Researcher: The target is a ChrR-like cupin domain-containing protein: MKKPLAITLLLMAGAAIAETTDIQLLSTDDLDWTQTSEGVAFAALKGDRFAEPYQAMVRLPAGTVSPPHVKTANMYGVLLQGEMIHYAINEDPETVRKIGPGSFYAIAGGLAHTSACVSETPCLAYLYQDGAFDFNLISN

The starting nanobody, numbered sequentially along its chain, is: EVQLVESGGGLVQAGGSLRLSCVASGISVSDRYLAWYRQPPGNERDWVATIVPGLILYADSVKGRFTVSRDNAKNTLYLQMNSLEPEDTATYYCWDQETNIWGQGTLVTVSS

A model of the two together, with the target as the first chain:
């Protein structure tokens, strides 16, 4: 029976080299986009968004408006392209300030809100959540 | 089956006005997430305006000149376009967000 001890040593040598260098570089072309049925797309950066705290790039088509919803985890974003609004369901969206590229936003877990891409081009953001992604529509 | 049919496009002089219609079937326009987009010749499709319950949003390039409205009795979404500029020349499309269904478009040409 062949015991691949050489394969183990190769993997251990490769793993040991990888353990001492922990730099991740992803260009725009390296992003692996997953489309949702609503047209919003995610590209994973760190972590599994379905199971744990995660980082992702998110892309929204121009003019997309989320239905009112709640997420369990806190959400933190930096807008990279386009213009967005985020507002709580009890706010008047006509009074909410638009944010543009370079802007930071934070939406507390449990806050019922709506988000919209209000620019003529799609919106792109870096996104961090301190727990797994969920999307809970408001029951009325 | 959801269908959206745009109409009302045509040739209009700069400074003029035009009203586009989007007649829906298979959905009610009441309380729906609907939008207008436009595609200038040789260019990508650009967002114009979105109407949702309690809110109408406009792209900056059309704000103050274009108005979206609904007529629930006719199951129709309208785009009133005033103070038209040559840069408004495009094929205009109606879009239903929930189904991701587009109309076939209506051409607007704005001449100087």
């Amino acid at each position: 029976m062949k015991k691949p001890l050489a394969i183990t040593l190769l993997l251990m040598a490769g793993a040991a080299i990888a353990e001492t260098t922990d730099i991740q570089l992803l260009s725009t072309d390296d992003l692996d986009w997953t489309q949702t049925s609503e047209g919003v797309a995610f590209a994973a950066l760190k972590g599994d968004r379905f199971a744990e705290p995660y980082q992702a790039m998110v892309r929204l088509p121009a003019g997309t408006v989320s239905p009112p919803h709640v997420k369990t985890a806190n959400m933190y974003g930096v807008l990279l392209q386009g213009e967005m609004i985020h507002y709580a369901i009890n706010e008047d969206p006509e009074t909410v300030r638009k944010i543009g590229p370079g802007s930071f936003y934070a939406i507390a877990g449990g806050l019922a809100h709506t988000s919209a891409c209000v620019s003529e081009t799609p919106c792109l953001a870096y996104l961090y959540q301190d727990g797994a992604f969920d999307f809970n529509l408001i029951s009325n | 089956e959801v269908q959206l049919v745009e109409s009302g496009g045509g040739l209009v002089q700069a400074g003029g006005s035009l009203r586009l219609s989007c007649v829906a079937s298979g959905i009610s326009v009441s309380d729906r997430y609907l939008a207008w987009y436009r595609q200038p010749p040789g260019n990508e499709r650009d967002w114009v305006a979105t109407i949702v319950p309690g809110l109408i949003l406009y792209a900056d390039s059309v704000k103050g000149r274009f108005t979206v409205s609904r007529d629930n009795a006719k199951n129709t979404l309208y785009l009133q376009m005033n103070s038209l500029e040559p840069e408004d020349t495009a094929t205009y499309y109606c879009w239903d967000q929930e189904t991701n269904i587009w109309g076939q478009g209506t051409l607007v040409t704005v001449s100087s």

Modeller: Structures and outcomes alike are computed, so each verdict rests on a prediction rather than an assay.

Researcher: What happens with Y33R and E98Q in the binder?

Modeller: The pair is predicted to be beneficial and becomes the incumbent, the design that further replacements build on. In CDR1, tyrosine rests against target V65 and P67. Arginine keeps the P67 contact, hydrogen-bonds to the V65 backbone and forms a salt bridge with target E38. In CDR3, Q98 grazes target S37 and E38, where glutamate has no stable contact. Both charge changes plausibly suit this acidic spot.

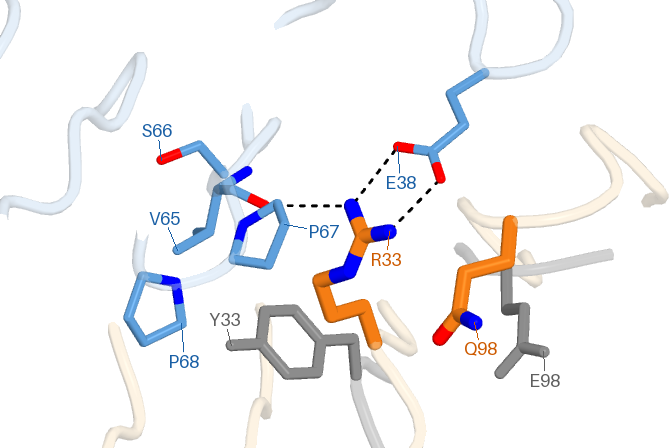
Y33R and E98Q near target E38 and V65 to P68, with old side chains gray, new ones orange and target residues blue. Throughout, dashed lines are the polar contacts of just the one model drawn; the text goes by what most predictions agree on, which may be fewer bonds.

Researcher: And adding L55I, I56R and T99N?

Modeller: These are predicted to be beneficial, and all carry forward. In CDR2, I55 reaches target Y87 as well as P93, while R56 gains a faint contact with target E94. N99, like threonine, only brushes target S37, but binder N100 now lies against E38. The added packing may help, though no replacement can be credited alone.

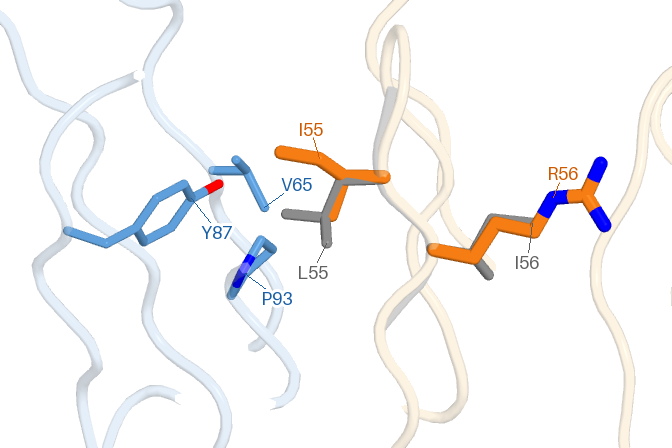
L55I and I56R with target V65, Y87 and P93.

Researcher: How do Q98Y and N100L fare in CDR3?

Modeller: They are predicted to be deleterious, so the incumbent stays. Y98 sits against target E38, which glutamine only grazes, and L100 adds target G39 to the existing E38 contact. The extra contact doesn't explain the loss, though less polar neighbours may suit a carboxylate poorly.

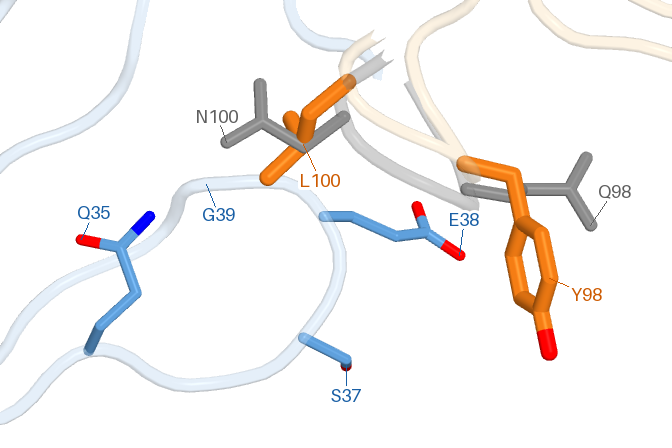
Q98Y and N100L with target Q35, S37, E38 and G39.

Researcher: What about V52A alone, in CDR2?

Modeller: It is predicted to be beneficial and joins the incumbent. Valine presses against target V65, whereas alanine hardly reaches it, and binder L57 regains a contact with target V118 seen in the starting design. A smaller side chain may let the loop settle more comfortably.

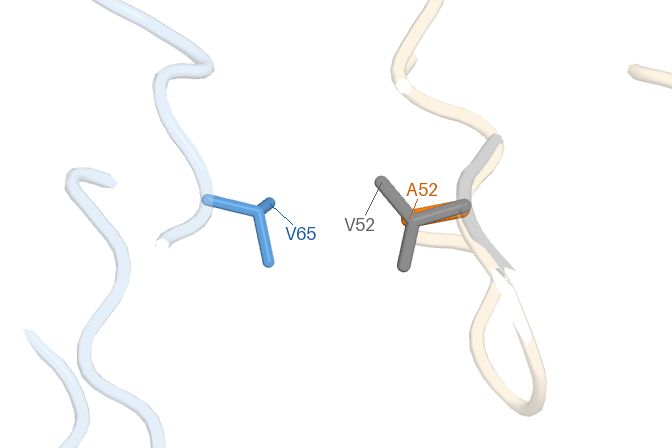
V52A beside target V65.

Researcher: Suppose the design takes R33N, G54L and W95L.

Modeller: That is predicted to be strongly deleterious. N33 hydrogen-bonds to the target backbone at V65 and S66 but gives up the E38 salt bridge. L54 gains a contact with target P93, while L95 in CDR3 loses tryptophan's contact with target P61. Either loss could outweigh the gains.

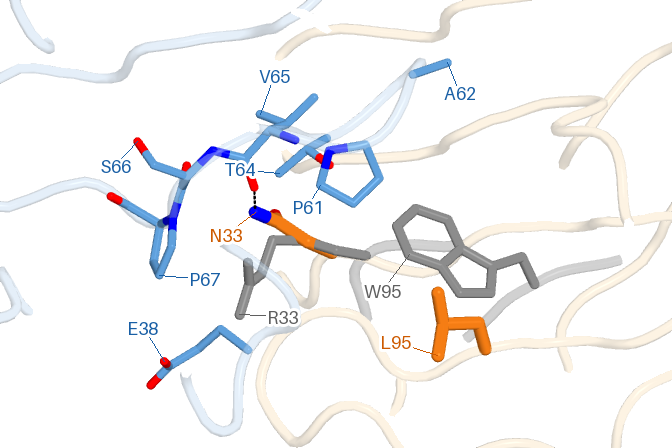
R33N and W95L with target E38, P61, V65 and S66.

Researcher: What do R33P and I55K do?

Modeller: Together they are predicted to be strongly deleterious. K55 keeps the packing against target Y87 and P93 and adds a hydrogen bond to Y87. P33, however, merely skims target V65, and binder N100 leaves target E38. Losing arginine's bonds seems the likelier cause.

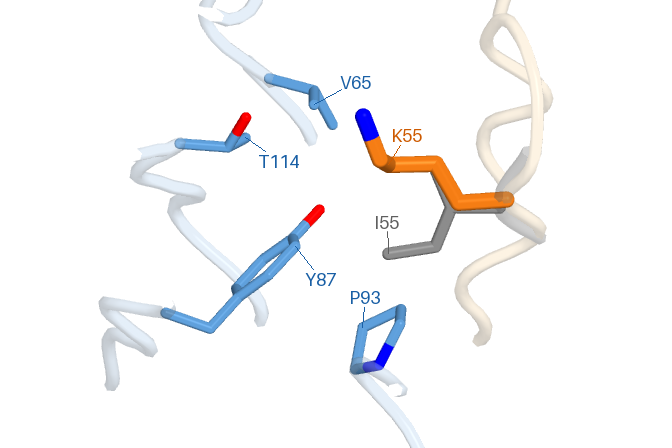
I55K among target V65, Y87, P93 and T114.

Researcher: And R33K with L57F and Q97N?

Modeller: This design is predicted to be strongly deleterious. In the incumbent, R33 pairs with target E38, L57 covers target V118, and Q97 bonds to the target's V65 backbone. The altered binder cannot be placed reliably, so there are no new contacts to explain the result.

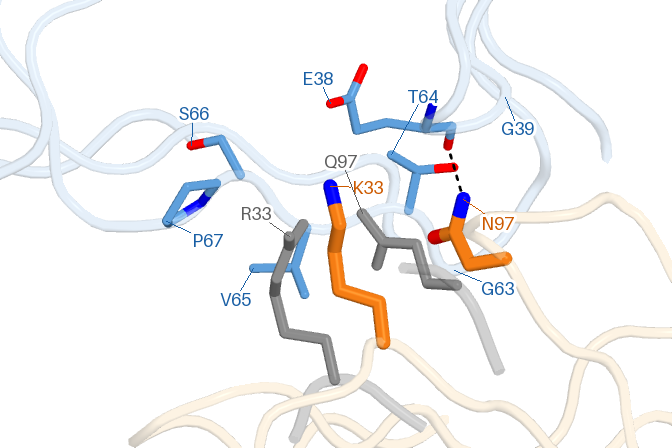
R33K and Q97N with target E38, G39 and G63 to P67.

Researcher: What comes of I55L and Q97G?

Modeller: The combination is predicted to be strongly deleterious. L55 trades target Y87 for V65 while keeping P93. Glycine loses both glutamine's packing against target T64 and its bond to the V65 backbone. Binder W47 also loses its backbone hydrogen bond with target E120, suggesting a disturbance that reaches the framework.

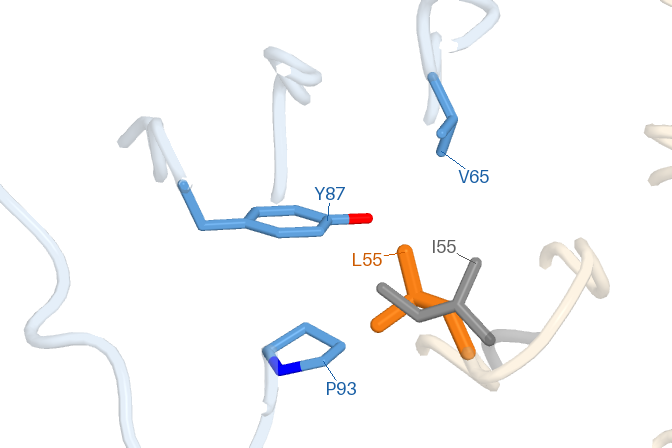
I55L with target V65, Y87 and P93.

Researcher: How about R33T and R56Q?

Modeller: They are predicted to be strongly deleterious. Position 56 only brushes target E94 either way. The short, uncharged T33 loses the bonds to target E38 and V65, and binder W47 parts from target E120. The contacts point more toward position 33 than 56.

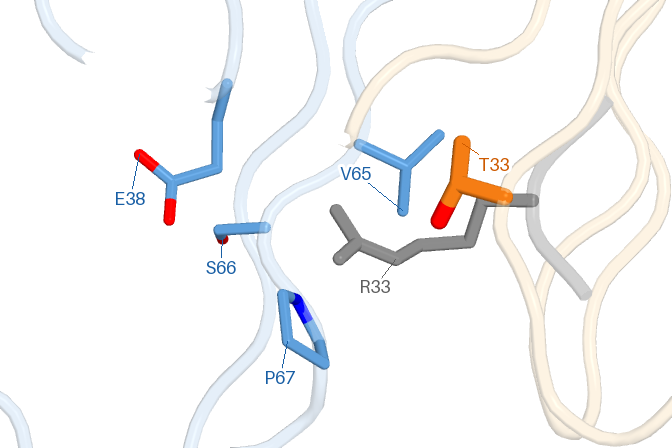
R33T with target E38, V65, S66 and P67.

Researcher: What if R33K and L57F come with R56K?

Modeller: The result is predicted to be strongly deleterious. K33 keeps the salt bridge and backbone hydrogen bond but loses target P67, and K56 loses the faint contact with target E94. F57 spreads beyond target V118 onto V65, I85, Y87, P93 and A116, while binder T50 and N100 lose packing. The ring may crowd the interface, or lysine may substitute poorly for arginine. Keeping the salt bridge is not sufficient here.

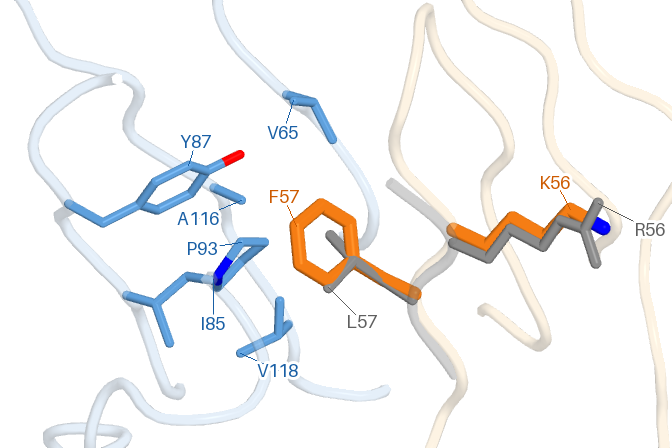
L57F and R56K with target V65, I85, Y87, P93, A116 and V118.

Researcher: And R33P alongside A52F?

Modeller: That pair is predicted to be strongly deleterious. Proline touches target V65 and P67 but cannot make arginine's polar bonds. F52 reaches target P67 and P68, while binder I55 and L57 lose their packing, as though the larger side chain pushes CDR2 away.

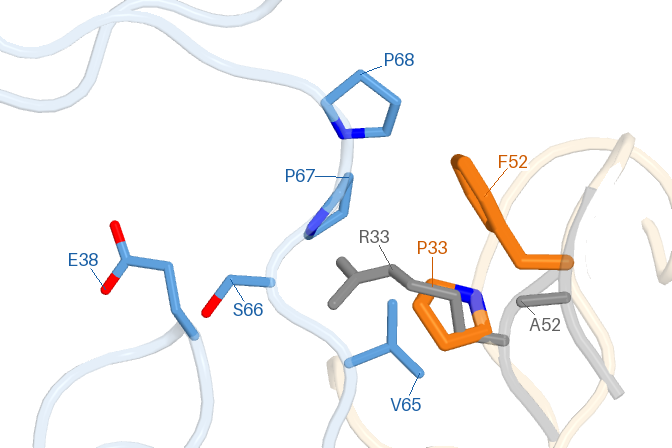
R33P and A52F with target E38 and V65 to P68.

Researcher: Where do I55M and A59G leave the design?

Modeller: They are predicted to be deleterious. Methionine adds target V65 to the Y87 and P93 contacts. G59 gives up most of alanine's packing against target E120, although binder D60 and S61 gain backbone hydrogen bonds to that residue. These mixed changes offer no clear explanation.

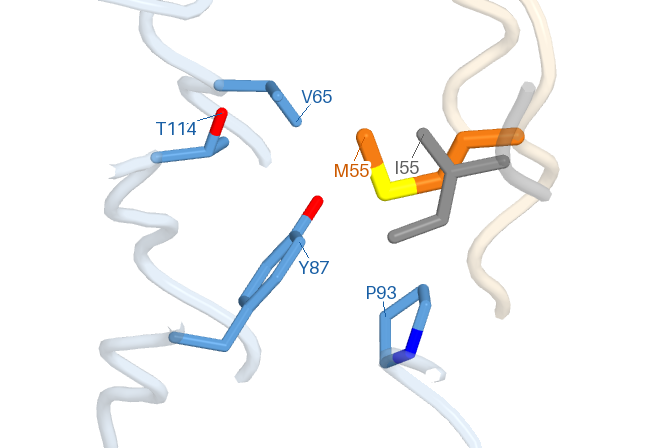
I55M with target V65, Y87, P93 and T114.

Researcher: What does Q97H do by itself?

Modeller: It is predicted to be strongly deleterious. Histidine still lies against target T64 but misses the hydrogen bond to the V65 backbone. Binder Y37 and N100 also lose packing against target A62 and E38, respectively. Glutamine's flexible amide probably reaches a position that the ring cannot.

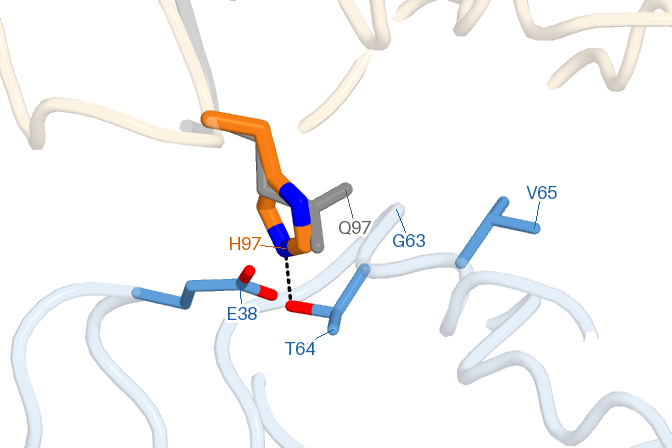
Q97H with target E38, G63, T64 and V65.

Researcher: And R33Y with Q97M?

Modeller: This design is predicted to be strongly deleterious. Tyrosine lies along target V65, S66 and P67, and methionine against T64 and V65. The E38 salt bridge and both hydrogen bonds to the V65 backbone disappear, and packing alone seems unable to compensate.

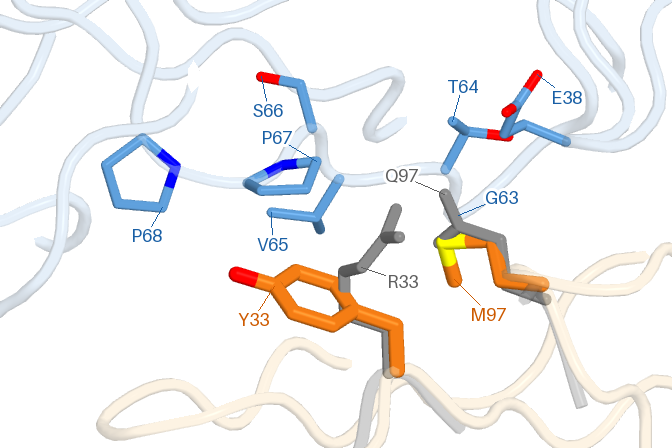
R33Y and Q97M with target E38 and G63 to P68.

Researcher: What about R33G alone?

Modeller: That replacement is predicted to be strongly deleterious. With no side chain, position 33 loses target E38, V65 and P67, and binder N100 also slips off E38. This isolates position 33 as a major contributor, though glycine's flexibility may add to the cost.

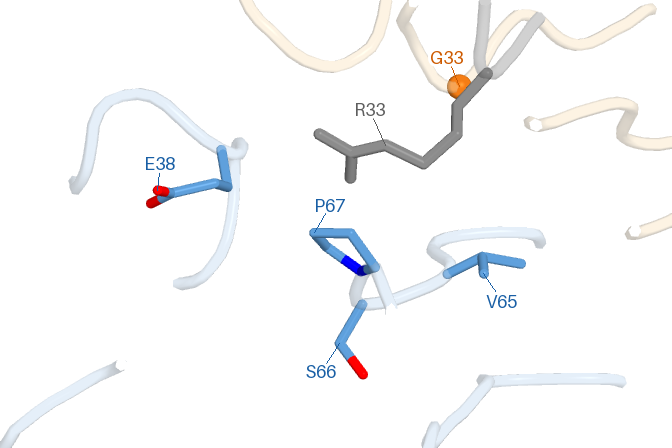
R33G with target E38, V65, S66 and P67.

Researcher: How do Q97M and Q98M compare with the incumbent?

Modeller: They are predicted to be deleterious. M97 keeps target T64 but loses the V65 hydrogen bond, and position 98 shifts its light contact from target E38 to S37. Binder R33, though unchanged, loses its salt bridge, which suggests that CDR3 helps hold that pairing together.

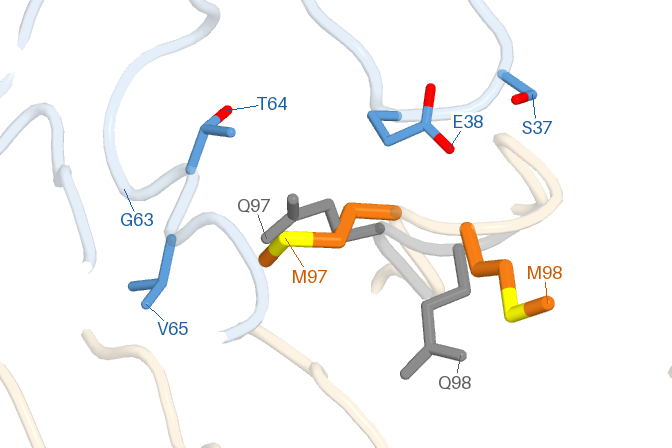
Q97M and Q98M with target S37, E38, T64 and V65.

Researcher: What follows from R33Y, I55L and N100G?

Modeller: The set is predicted to be deleterious. Y33 rests on target V65 and P67 without arginine's bonds, L55 exchanges target Y87 for V65, and G100 leaves target E38 and just grazes S37. Losing two partners for E38 may matter, but the effects cannot be separated.

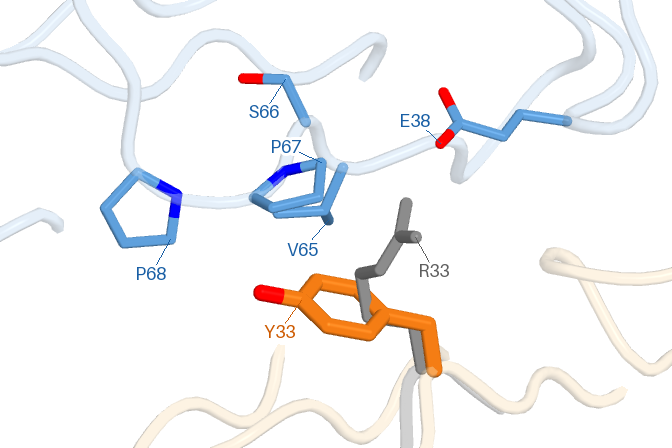
R33Y with target E38 and V65 to P68.

Researcher: And R33S alone?

Modeller: It is predicted to be deleterious, though less so than glycine. Serine loses arginine's bonds and only skims target V65, and binder N100 leaves target E38. Binder A52 gains packing against V65, which may soften the loss.

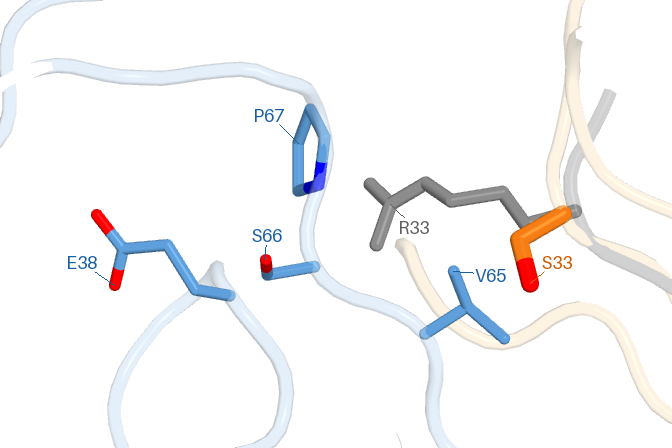
R33S with target E38, V65, S66 and P67.

Researcher: Which design is best overall?

Modeller: The incumbent carrying Y33R, V52A, L55I, I56R, E98Q and T99N. Together these are predicted to be strongly beneficial relative to the start, with a confidently modelled interface. Its sequence is: EVQLVESGGGLVQAGGSLRLSCVASGISVSDRRLAWYRQPPGNERDWVATIAPGIRLYADSVKGRFTVSRDNAKNTLYLQMNSLEPEDTATYYCWDQQNNIWGQGTLVTVSS

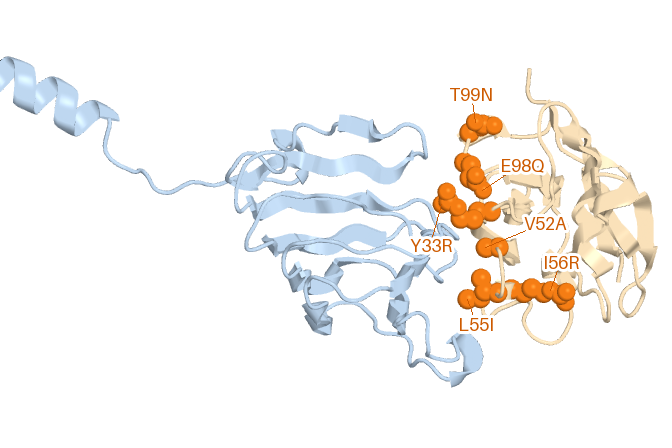
The final complex, with the target pale blue, the binder pale orange and side chains that differ from the start as orange spheres.

Researcher: What does this target want from a binder?

Modeller: The predictions favor long polar side chains that reach its E38 and its V65 backbone. Arginine at binder position 33 engages both, and glutamine at 97 supplies a second bond to that backbone. Every design that gives up either fares worse. Nearby, polar Q98 and N100 are favored over the more hydrophobic combinations tried.

In CDR2, the predictions favor small alanine over valine at 52. Medium aliphatic side chains appear to suit 55, against target Y87 and P93, and 57, against target V118, although neither position is changed alone. Binder Y37, W47, T50 and W95 hold the target's P61 to G63 stretch, W47, A59 and S61 meet target E120, and D60 pairs with target K98. Their importance is inferred mainly from contacts.

The things to avoid are shortening or neutralizing position 33, losing the hydrogen bond at 97 and, more tentatively, aromatic bulk at 52 or 57. Extra contacts elsewhere do not make up for those changes in these predictions.